Biochemist: The target is a bacterial calcium-binding protein: MPQLVHTPNSQLAGLFTMMEDNLRLPFETEIFGLKVTVERIDLTEGDEIVAVCKRSGKRQKVPILDLSLPSPPPEGAEWIAAYRYWRRGLQ

The starting binder is a nanobody, numbered sequentially along its chain: EVQLVESGGGLVQPGGSLTLSCAASGSISSFYRMAWYRQAPGKKRELVAGIMSDGRTYYMDSVKGRFTISRDNAKNSVYLQMNSLRAEDTAVYYCAAKKRLFDSYESYWGQGTLVTVSS

Backbone model:
């Protein structure tokens, strides 16, 4: 049982928690040239961290690694980079 | 308004064990995450372990293999089993929970329980 706390699923949940604790939300960015507001992040059943993006009163979940970050990036964006790096190590 | 109350802290020798409890005054099923944080004197508060609403658990490297977080929704309680305690585990331990609102998050914090690991 203690061995399960070191699985990729446990590491992902920890990364999500660190990102949620430290990423300054909300922030604005662009998706395909359209301004959206990233209101929160979420961890899906498919083991992916997504951004909940709002535009014109509608919300859409977008993989957080697919977002273009604004310049300057929001406070805590280093945890998005940590997640990208961790994700590459699983490939 | 849900209130979180920690208990189970105390003085323990290195290598010893303690179980921390976090009792909620209402249902914890609405929280998407519950977690334990700790703050040692002169240091900033740090995450220790967490449990997601889907049952996934996670631990910081400093406590992996020694601490176990668990949840009992029927008792509206979260637990932290701490084994193989070390002096560096000395801290005030806080239970925290997050509830998702439509456009934001709501965070709840307990008052803390002191754990002292000393010979």
């Amino acid at each position: 049982m203690p061995q399960l706390v070191h699985t990729p699923n446990s590491q992902l949940a920890g990364l999500f928690t660190m990102m949620e604790d430290n990423l300054r939300l909300p922030f604005e960015t662009e998706i395909f040239g359209l301004k959206v507001t990233v209101e929160r992040i979420d961890l899906t059943e498919g083991d992916e961290i997504v951004a909940v993006c709002k535009r014109s009163g509608k919300r859409q979940k977008v993989p957080i690694l697919d977002l273009s970050l604004p310049s300057p990036p929001p406070e805590g964006a280093e945890w998005i980079a940590a997640y990208r790096y961790w994700r590459r190590g699983l490939q | 308004e849900v209130q979180l109350v920690e208990s189970g802290g105390g003085l323990v020798q290195p290598g010893g064990s303690l179980t921390l409890s976090c009792a909620a005054s209402g249902s914890i099923s609405s929280f998407y995450r519950m977690a334990w944080y700790r703050q040692a004197p002169g240091k900033k508060r740090e995450l220790v372990a967490g449990i997601m609403s889907d049952g996934r658990t996670y631990y910081m490297d400093s406590v992996k293999g020694r601490f176990t977080i668990s949840r009992d929704n029927a008792k509206n309680s979260v637990y932290l089993q701490m084994n193989s305690l070390r002096a560096e585990d000395t801290a005030v331990y806080y239970c925290a929970a997050k509830k998702r609102l439509f456009d934001s998050y709501e965070s709840y914090w307990g008052q803390g329980t002191l754990v002292t690991v000393s010979s």

Structural biologist: The structures and the effects on binding are all computed rather than measured, reflecting how a prediction model judges each interface.

Biochemist: What does Y58I do in the binder's CDR2?

Structural biologist: It ranks worse than the starting design, our template. Tyr58 lies against the target's helical Ser10, Ala13, Gly14 and Thr17, and hydrogen-bonds to Thr17. With isoleucine, the model cannot place the binder reliably, perhaps because a branched chain covers that surface less well than a flat ring.

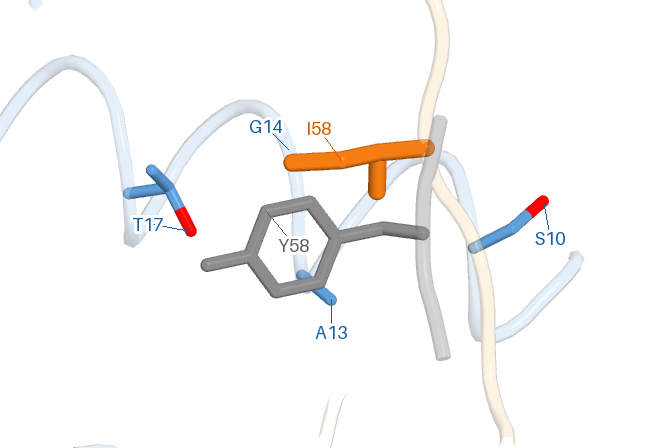
Y58I is shown with the old side chain gray, the new one orange, and target Ser10, Ala13, Gly14 and Thr17 blue. These views use one predicted model apiece and draw its polar contacts as dashes; only those that persist from model to model count as bonds in the text.

Biochemist: What about R100K, in CDR3?

Structural biologist: The ranking is about the same, so the template stays. Lysine, like arginine, forms a salt bridge with target Asp42 while sitting near the target's positive Arg40. Binder Met52 also gains contact with target Ala13, to no evident benefit.

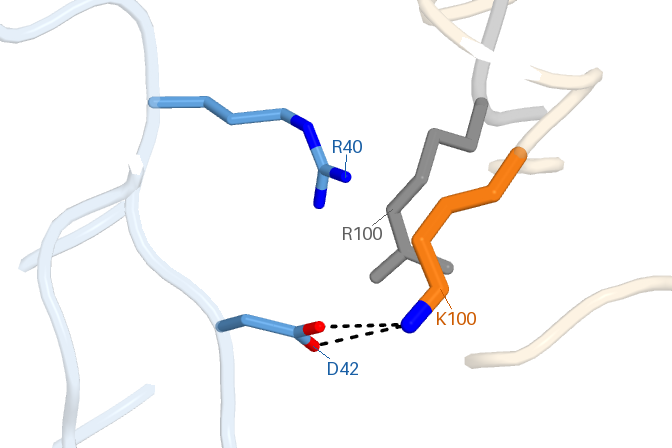
R100K is shown beside target Arg40 and Asp42.

Biochemist: And Y58S?

Structural biologist: The modelled interaction gets weaker, and no dependable binding geometry emerges. Serine offers a hydroxyl but no ring, which suggests that a hydroxyl alone cannot replace tyrosine's contact with the target helix.

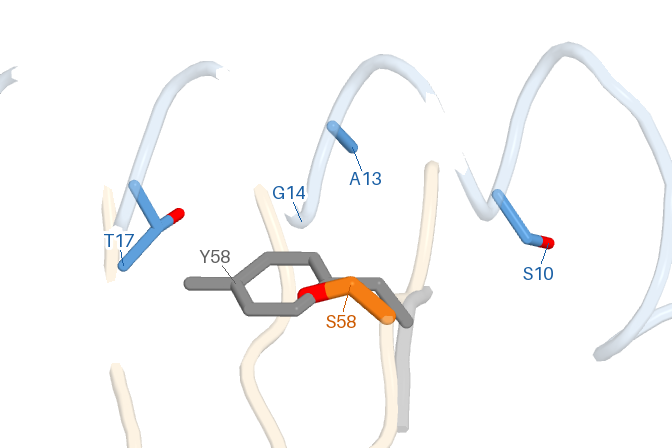
Y58S is overlaid on the template's pose, with target Ser10, Ala13, Gly14 and Thr17.

Biochemist: How does R56V fare in CDR2?

Structural biologist: It ranks better and becomes the template. Arg56 touches target Leu43 and pairs with Asp47, whereas valine rests against target Asn9 and Ser10. Elsewhere, binder Arg33 gains a hydrogen bond to target Thr17, and binder Met52 meets target Ala13. A compact side chain may let the loop settle against the helix, outweighing the lost salt bridge.

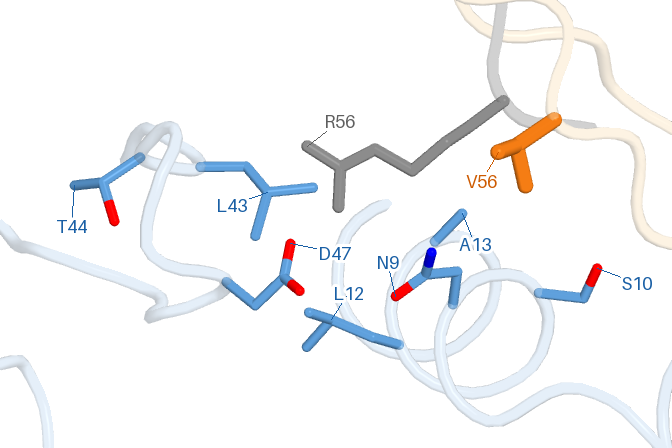
R56V is shown among target residues including Asn9, Ser10, Leu43 and Asp47.

Biochemist: What happens with Y105V, in CDR3?

Structural biologist: The modelled interaction gets stronger, so the template now carries both valines. Tyr105 leans on target Arg40, which valine only grazes. Binder Arg33 loses its hydrogen bond to target Thr17, and binder Lys98 its salt bridge to target Glu20. These losses do not explain the gain.

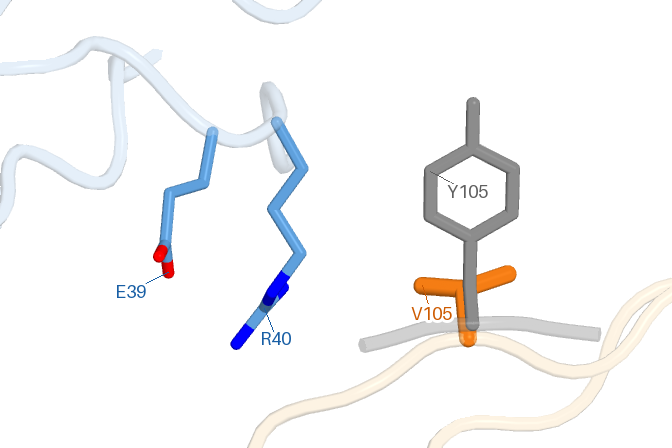
Y105V is shown near target Glu39 and Arg40.

Biochemist: And R100L?

Structural biologist: This design is far less likely to bind, by the model. Arg100 lies against Asp42 on a target strand and pairs with its charge. Leucine cannot form that salt bridge, a likely reason the binder's placement becomes uncertain.

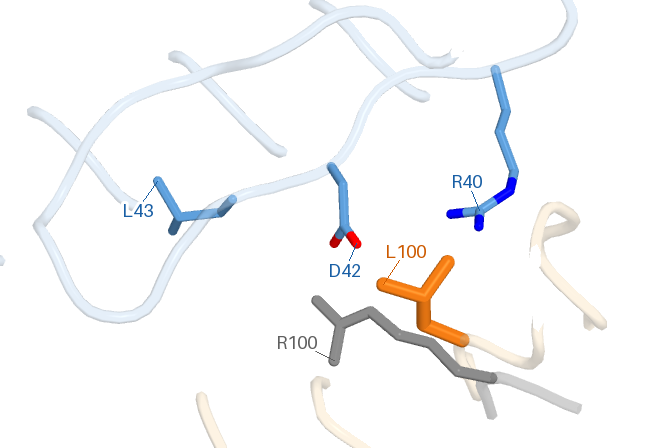
R100L is laid onto the template's pose beside target Arg40, Asp42 and Leu43.

Biochemist: What does Y58R do?

Structural biologist: It ranks far worse, with no trustworthy arrangement of the complex. The template's ring covers target Ala13, Gly14 and Thr17. Those small, uncharged residues probably offer little to a flexible, charged arginine.

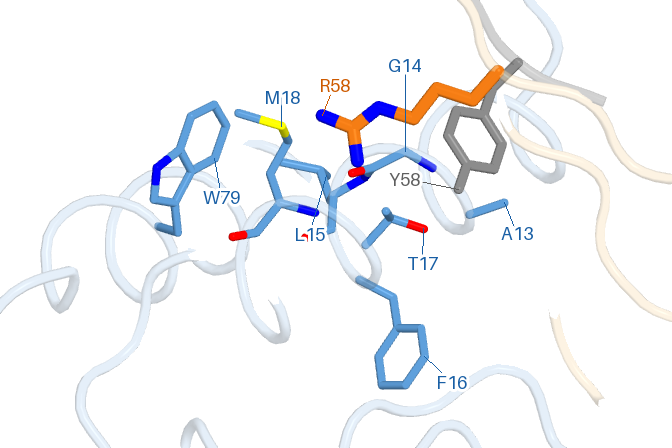
Y58R is superimposed on the template's pose near target Ala13, Gly14, Thr17, Met18 and Trp79.

Biochemist: How about D103Y, in CDR3?

Structural biologist: The modelled interaction is essentially unchanged, and Asp103 stays. Either side chain only brushes target Arg40 and Arg59, so the position seems peripheral. Binder Arg100 loses its close packing against target Asp42 but keeps the salt bridge.

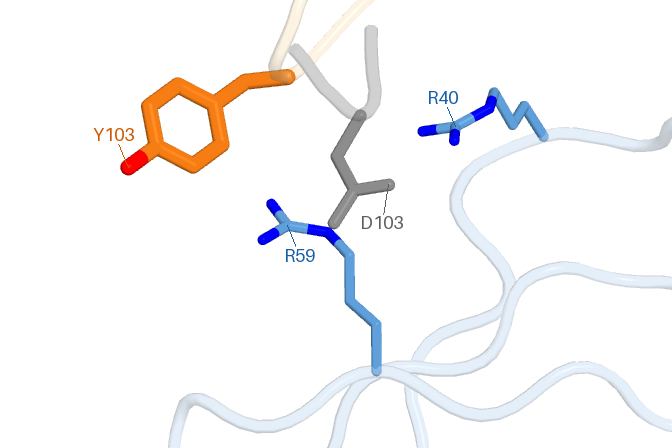
D103Y is shown with target Arg40 and Arg59.

Biochemist: What comes of R33Y, in CDR1?

Structural biologist: The modelled interaction gets much weaker. Arg33 rests on target Thr17 and forms salt bridges with Glu20 and Asp21 on the same helix. Neutral tyrosine cannot match that acidic pair, which may be why the model finds no convincing fit.

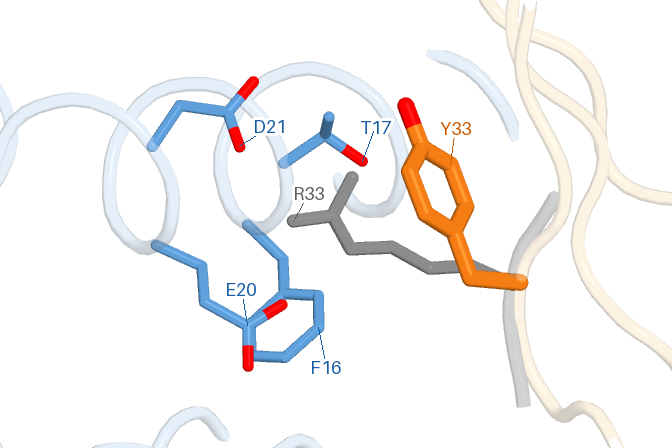
R33Y is overlaid on the template's pose, with target Phe16, Thr17, Glu20 and Asp21.

Biochemist: And Y58P?

Structural biologist: It ranks far worse, and the binder's position is unclear. Proline lacks the aromatic face that tyrosine presents to target Ala13, Gly14 and Thr17, and it may also distort the binder's backbone.

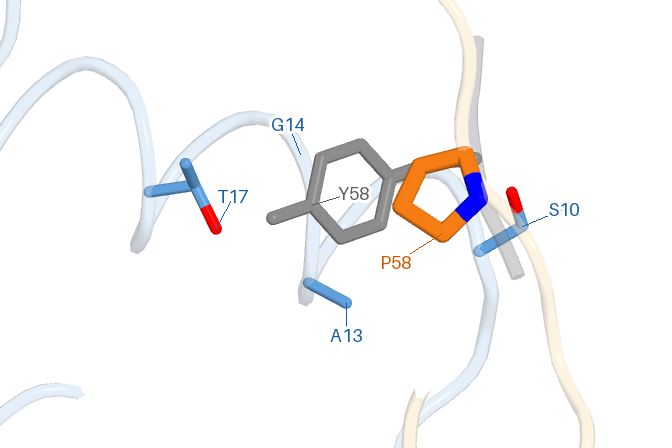
Y58P is shown against target Ser10, Ala13, Gly14 and Thr17.

Biochemist: How does R33L compare with the template?

Structural biologist: Binding is far less likely, by the model, which gives no reliable complex. Leucine could in principle touch target Thr17, but cannot pair with Glu20 or Asp21. Together with R33Y, this points to a need for positive charge here.

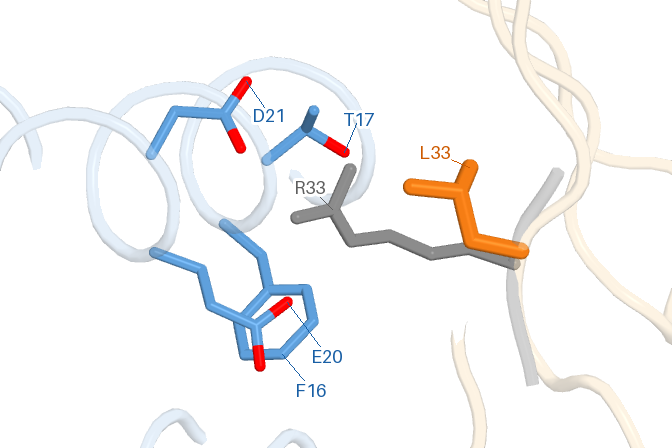
R33L is laid onto the template's pose near target Phe16, Thr17, Glu20 and Asp21.

Biochemist: What about V56E?

Structural biologist: It ranks far worse. Valine's contact with target Asn9 and Ser10 gives way to an uncertain docking. Glutamate may be costly to shield from water there, or be repelled by target Asp47, the earlier arginine's partner.

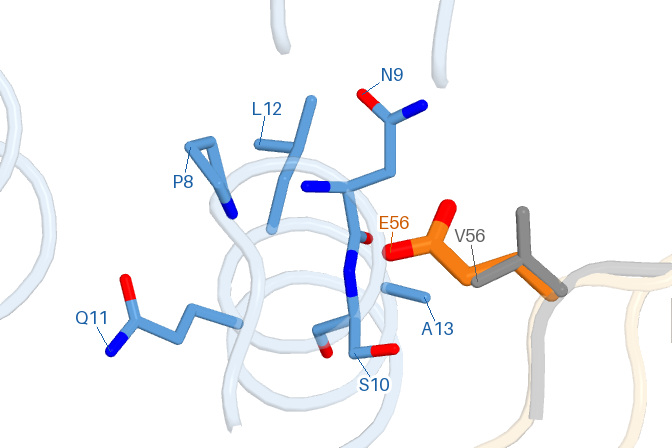
V56E is superimposed on the template's pose beside target Pro8 through Ala13.

Biochemist: And Y58T?

Structural biologist: The modelled interaction is much weaker, with no well-defined binding mode. Threonine is branched like isoleucine and has a hydroxyl like serine, but presumably cannot span target Ala13, Gly14 and Thr17 as the ring does.

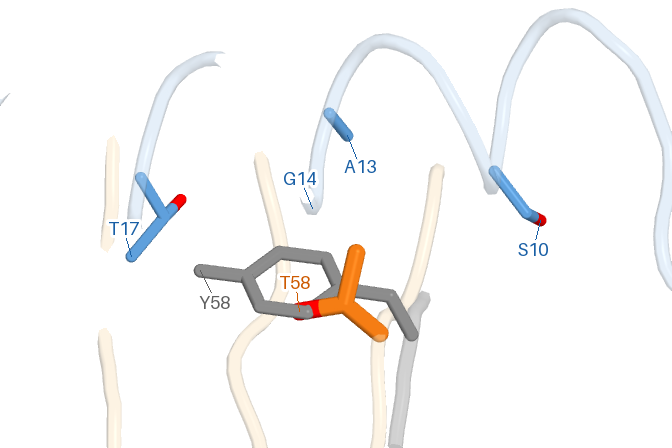
Y58T is overlaid on the template's pose, with target Ser10, Ala13, Gly14 and Thr17.

Biochemist: What does K98R do in CDR3?

Structural biologist: It ranks about level and is not kept. Lysine touches target Glu20, and arginine adds a salt bridge to it. Meanwhile, binder Lys64 loses a hydrogen bond to target His6, and binder Arg100 its packing against target Asp42, so the changes may cancel.

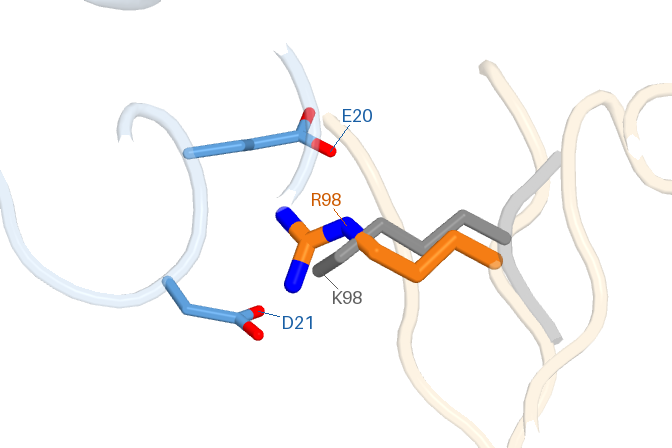
K98R is shown beside target Glu20 and Asp21.

Biochemist: How about R100N?

Structural biologist: The design ranks far worse and cannot be docked with confidence. Asparagine is polar, but short and neutral, so it cannot keep the salt bridge to target Asp42. Since lysine is tolerated and leucine is not, a long, positive side chain appears to matter.

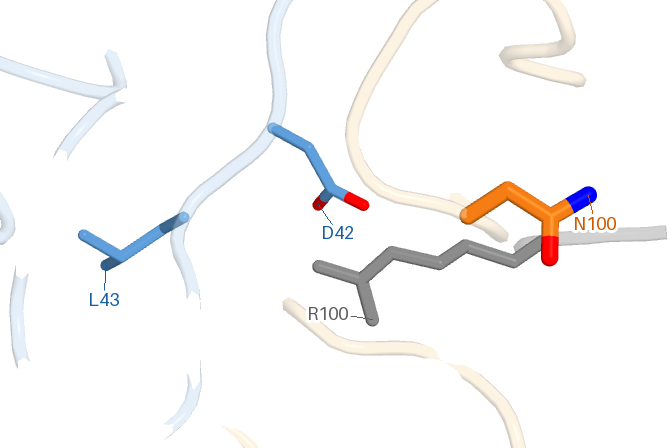
R100N is laid onto the template's pose near target Asp42 and Leu43.

Biochemist: And T57I, in CDR2?

Structural biologist: The ranking hardly moves, so Thr57 stays. Both residues hydrogen-bond to target Ser10 through their backbone, which probably makes the side chain less important. Binder Val56 does lose its contact with that serine.

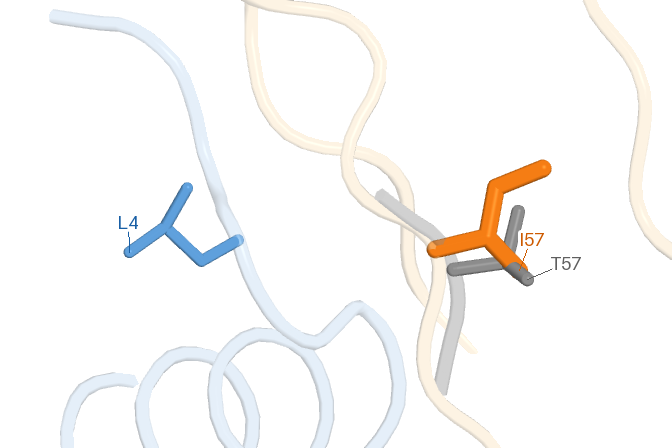
T57I is shown with target Leu4.

Biochemist: What happens with Y32M, in CDR1?

Structural biologist: The modelled interaction gets far weaker. Tyr32 sits against target Phe16 and Glu20 and hydrogen-bonds to the glutamate. Methionine leaves the binder without a clear placement, though removing ring and hydroxyl together cannot show which matters more.

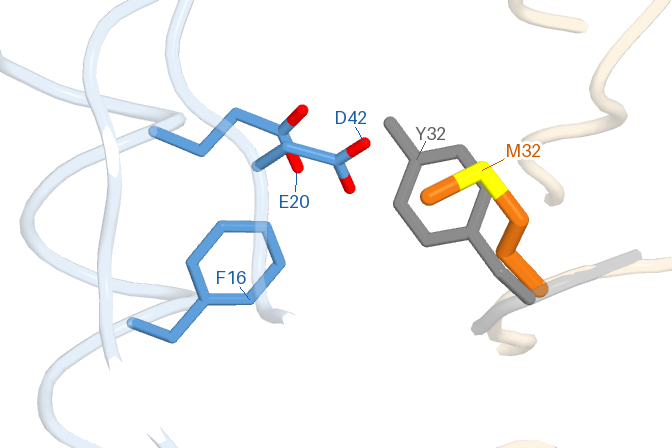
Y32M is superimposed on the template's pose, with target Phe16, Glu20 and Asp42.

Biochemist: And Y58F?

Structural biologist: It ranks far better and becomes the template. Phenylalanine gives up the hydrogen bond to target Thr17, yet still covers Ala13, Gly14 and Thr17 and also reaches Ser10. Binder Arg33 now hydrogen-bonds to target Thr17, while losing its salt bridge to Asp21. The ring seems to be what counts, and dropping the hydroxyl may let it sit more snugly.

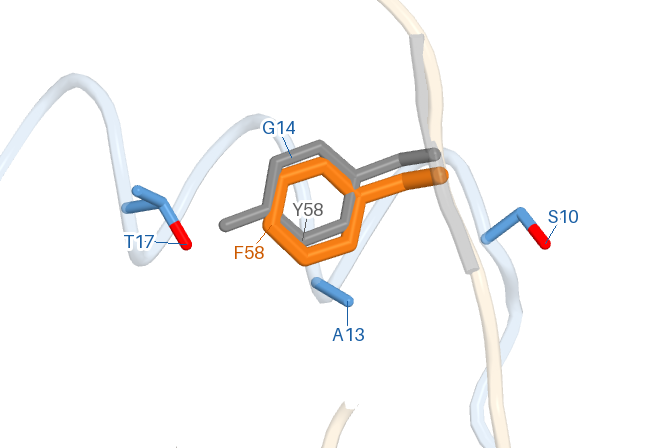
Y58F is shown against target Ser10, Ala13, Gly14 and Thr17.

Biochemist: What does T57I do on this template?

Structural biologist: It again ranks about the same and is not carried forward. The backbone hydrogen bond to target Ser10 persists with either side chain.

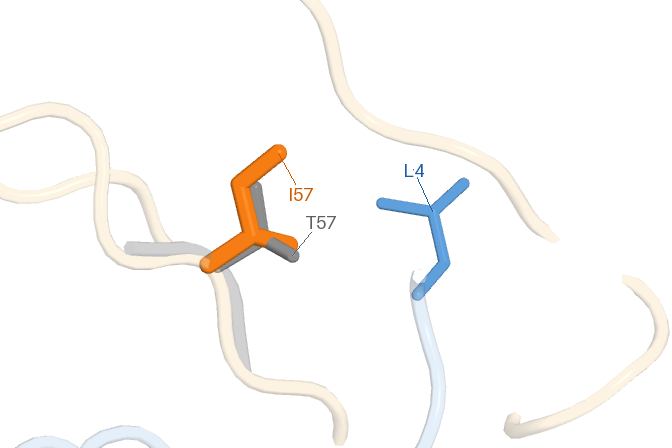
T57I is shown near target Leu4.

Biochemist: Which design ranks best overall?

Structural biologist: The one combining R56V, Y105V and Y58F, which ranks far better than the start and has a confidently predicted interface: EVQLVESGGGLVQPGGSLTLSCAASGSISSFYRMAWYRQAPGKKRELVAGIMSDGVTFYMDSVKGRFTISRDNAKNSVYLQMNSLRAEDTAVYYCAAKKRLFDSVESYWGQGTLVTVSS

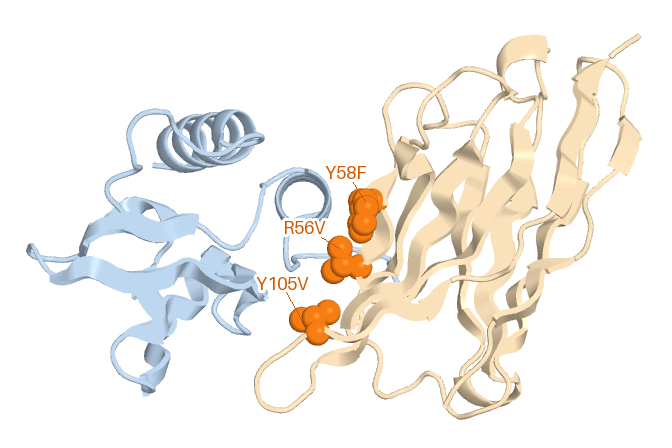
The whole final complex shows the target in pale blue and the binder in pale orange, with the R56V, Y58F and Y105V side chains as orange spheres.

Biochemist: So what does this target want from a binder?

Structural biologist: The predictions favor covering its helical face and matching its acidic residues. Binder position 58 does best with phenylalanine over target Ser10, Ala13, Gly14 and Thr17, alongside a compact valine at 56. Binder Tyr32 and Arg33 engage target Phe16, Thr17 and Glu20, while arginine or lysine at 100 pairs with target Asp42. Binder Tyr37, Leu47 and Met52 also contact the helix, though no substitution tests them.

Valine is favored over tyrosine at binder position 105 for unclear reasons, and the substitutions at 57, 98 and 103 make little difference. The predictions argue against a nonaromatic residue at 58, a neutral one at 33 or 100, glutamate at 56 and methionine at 32.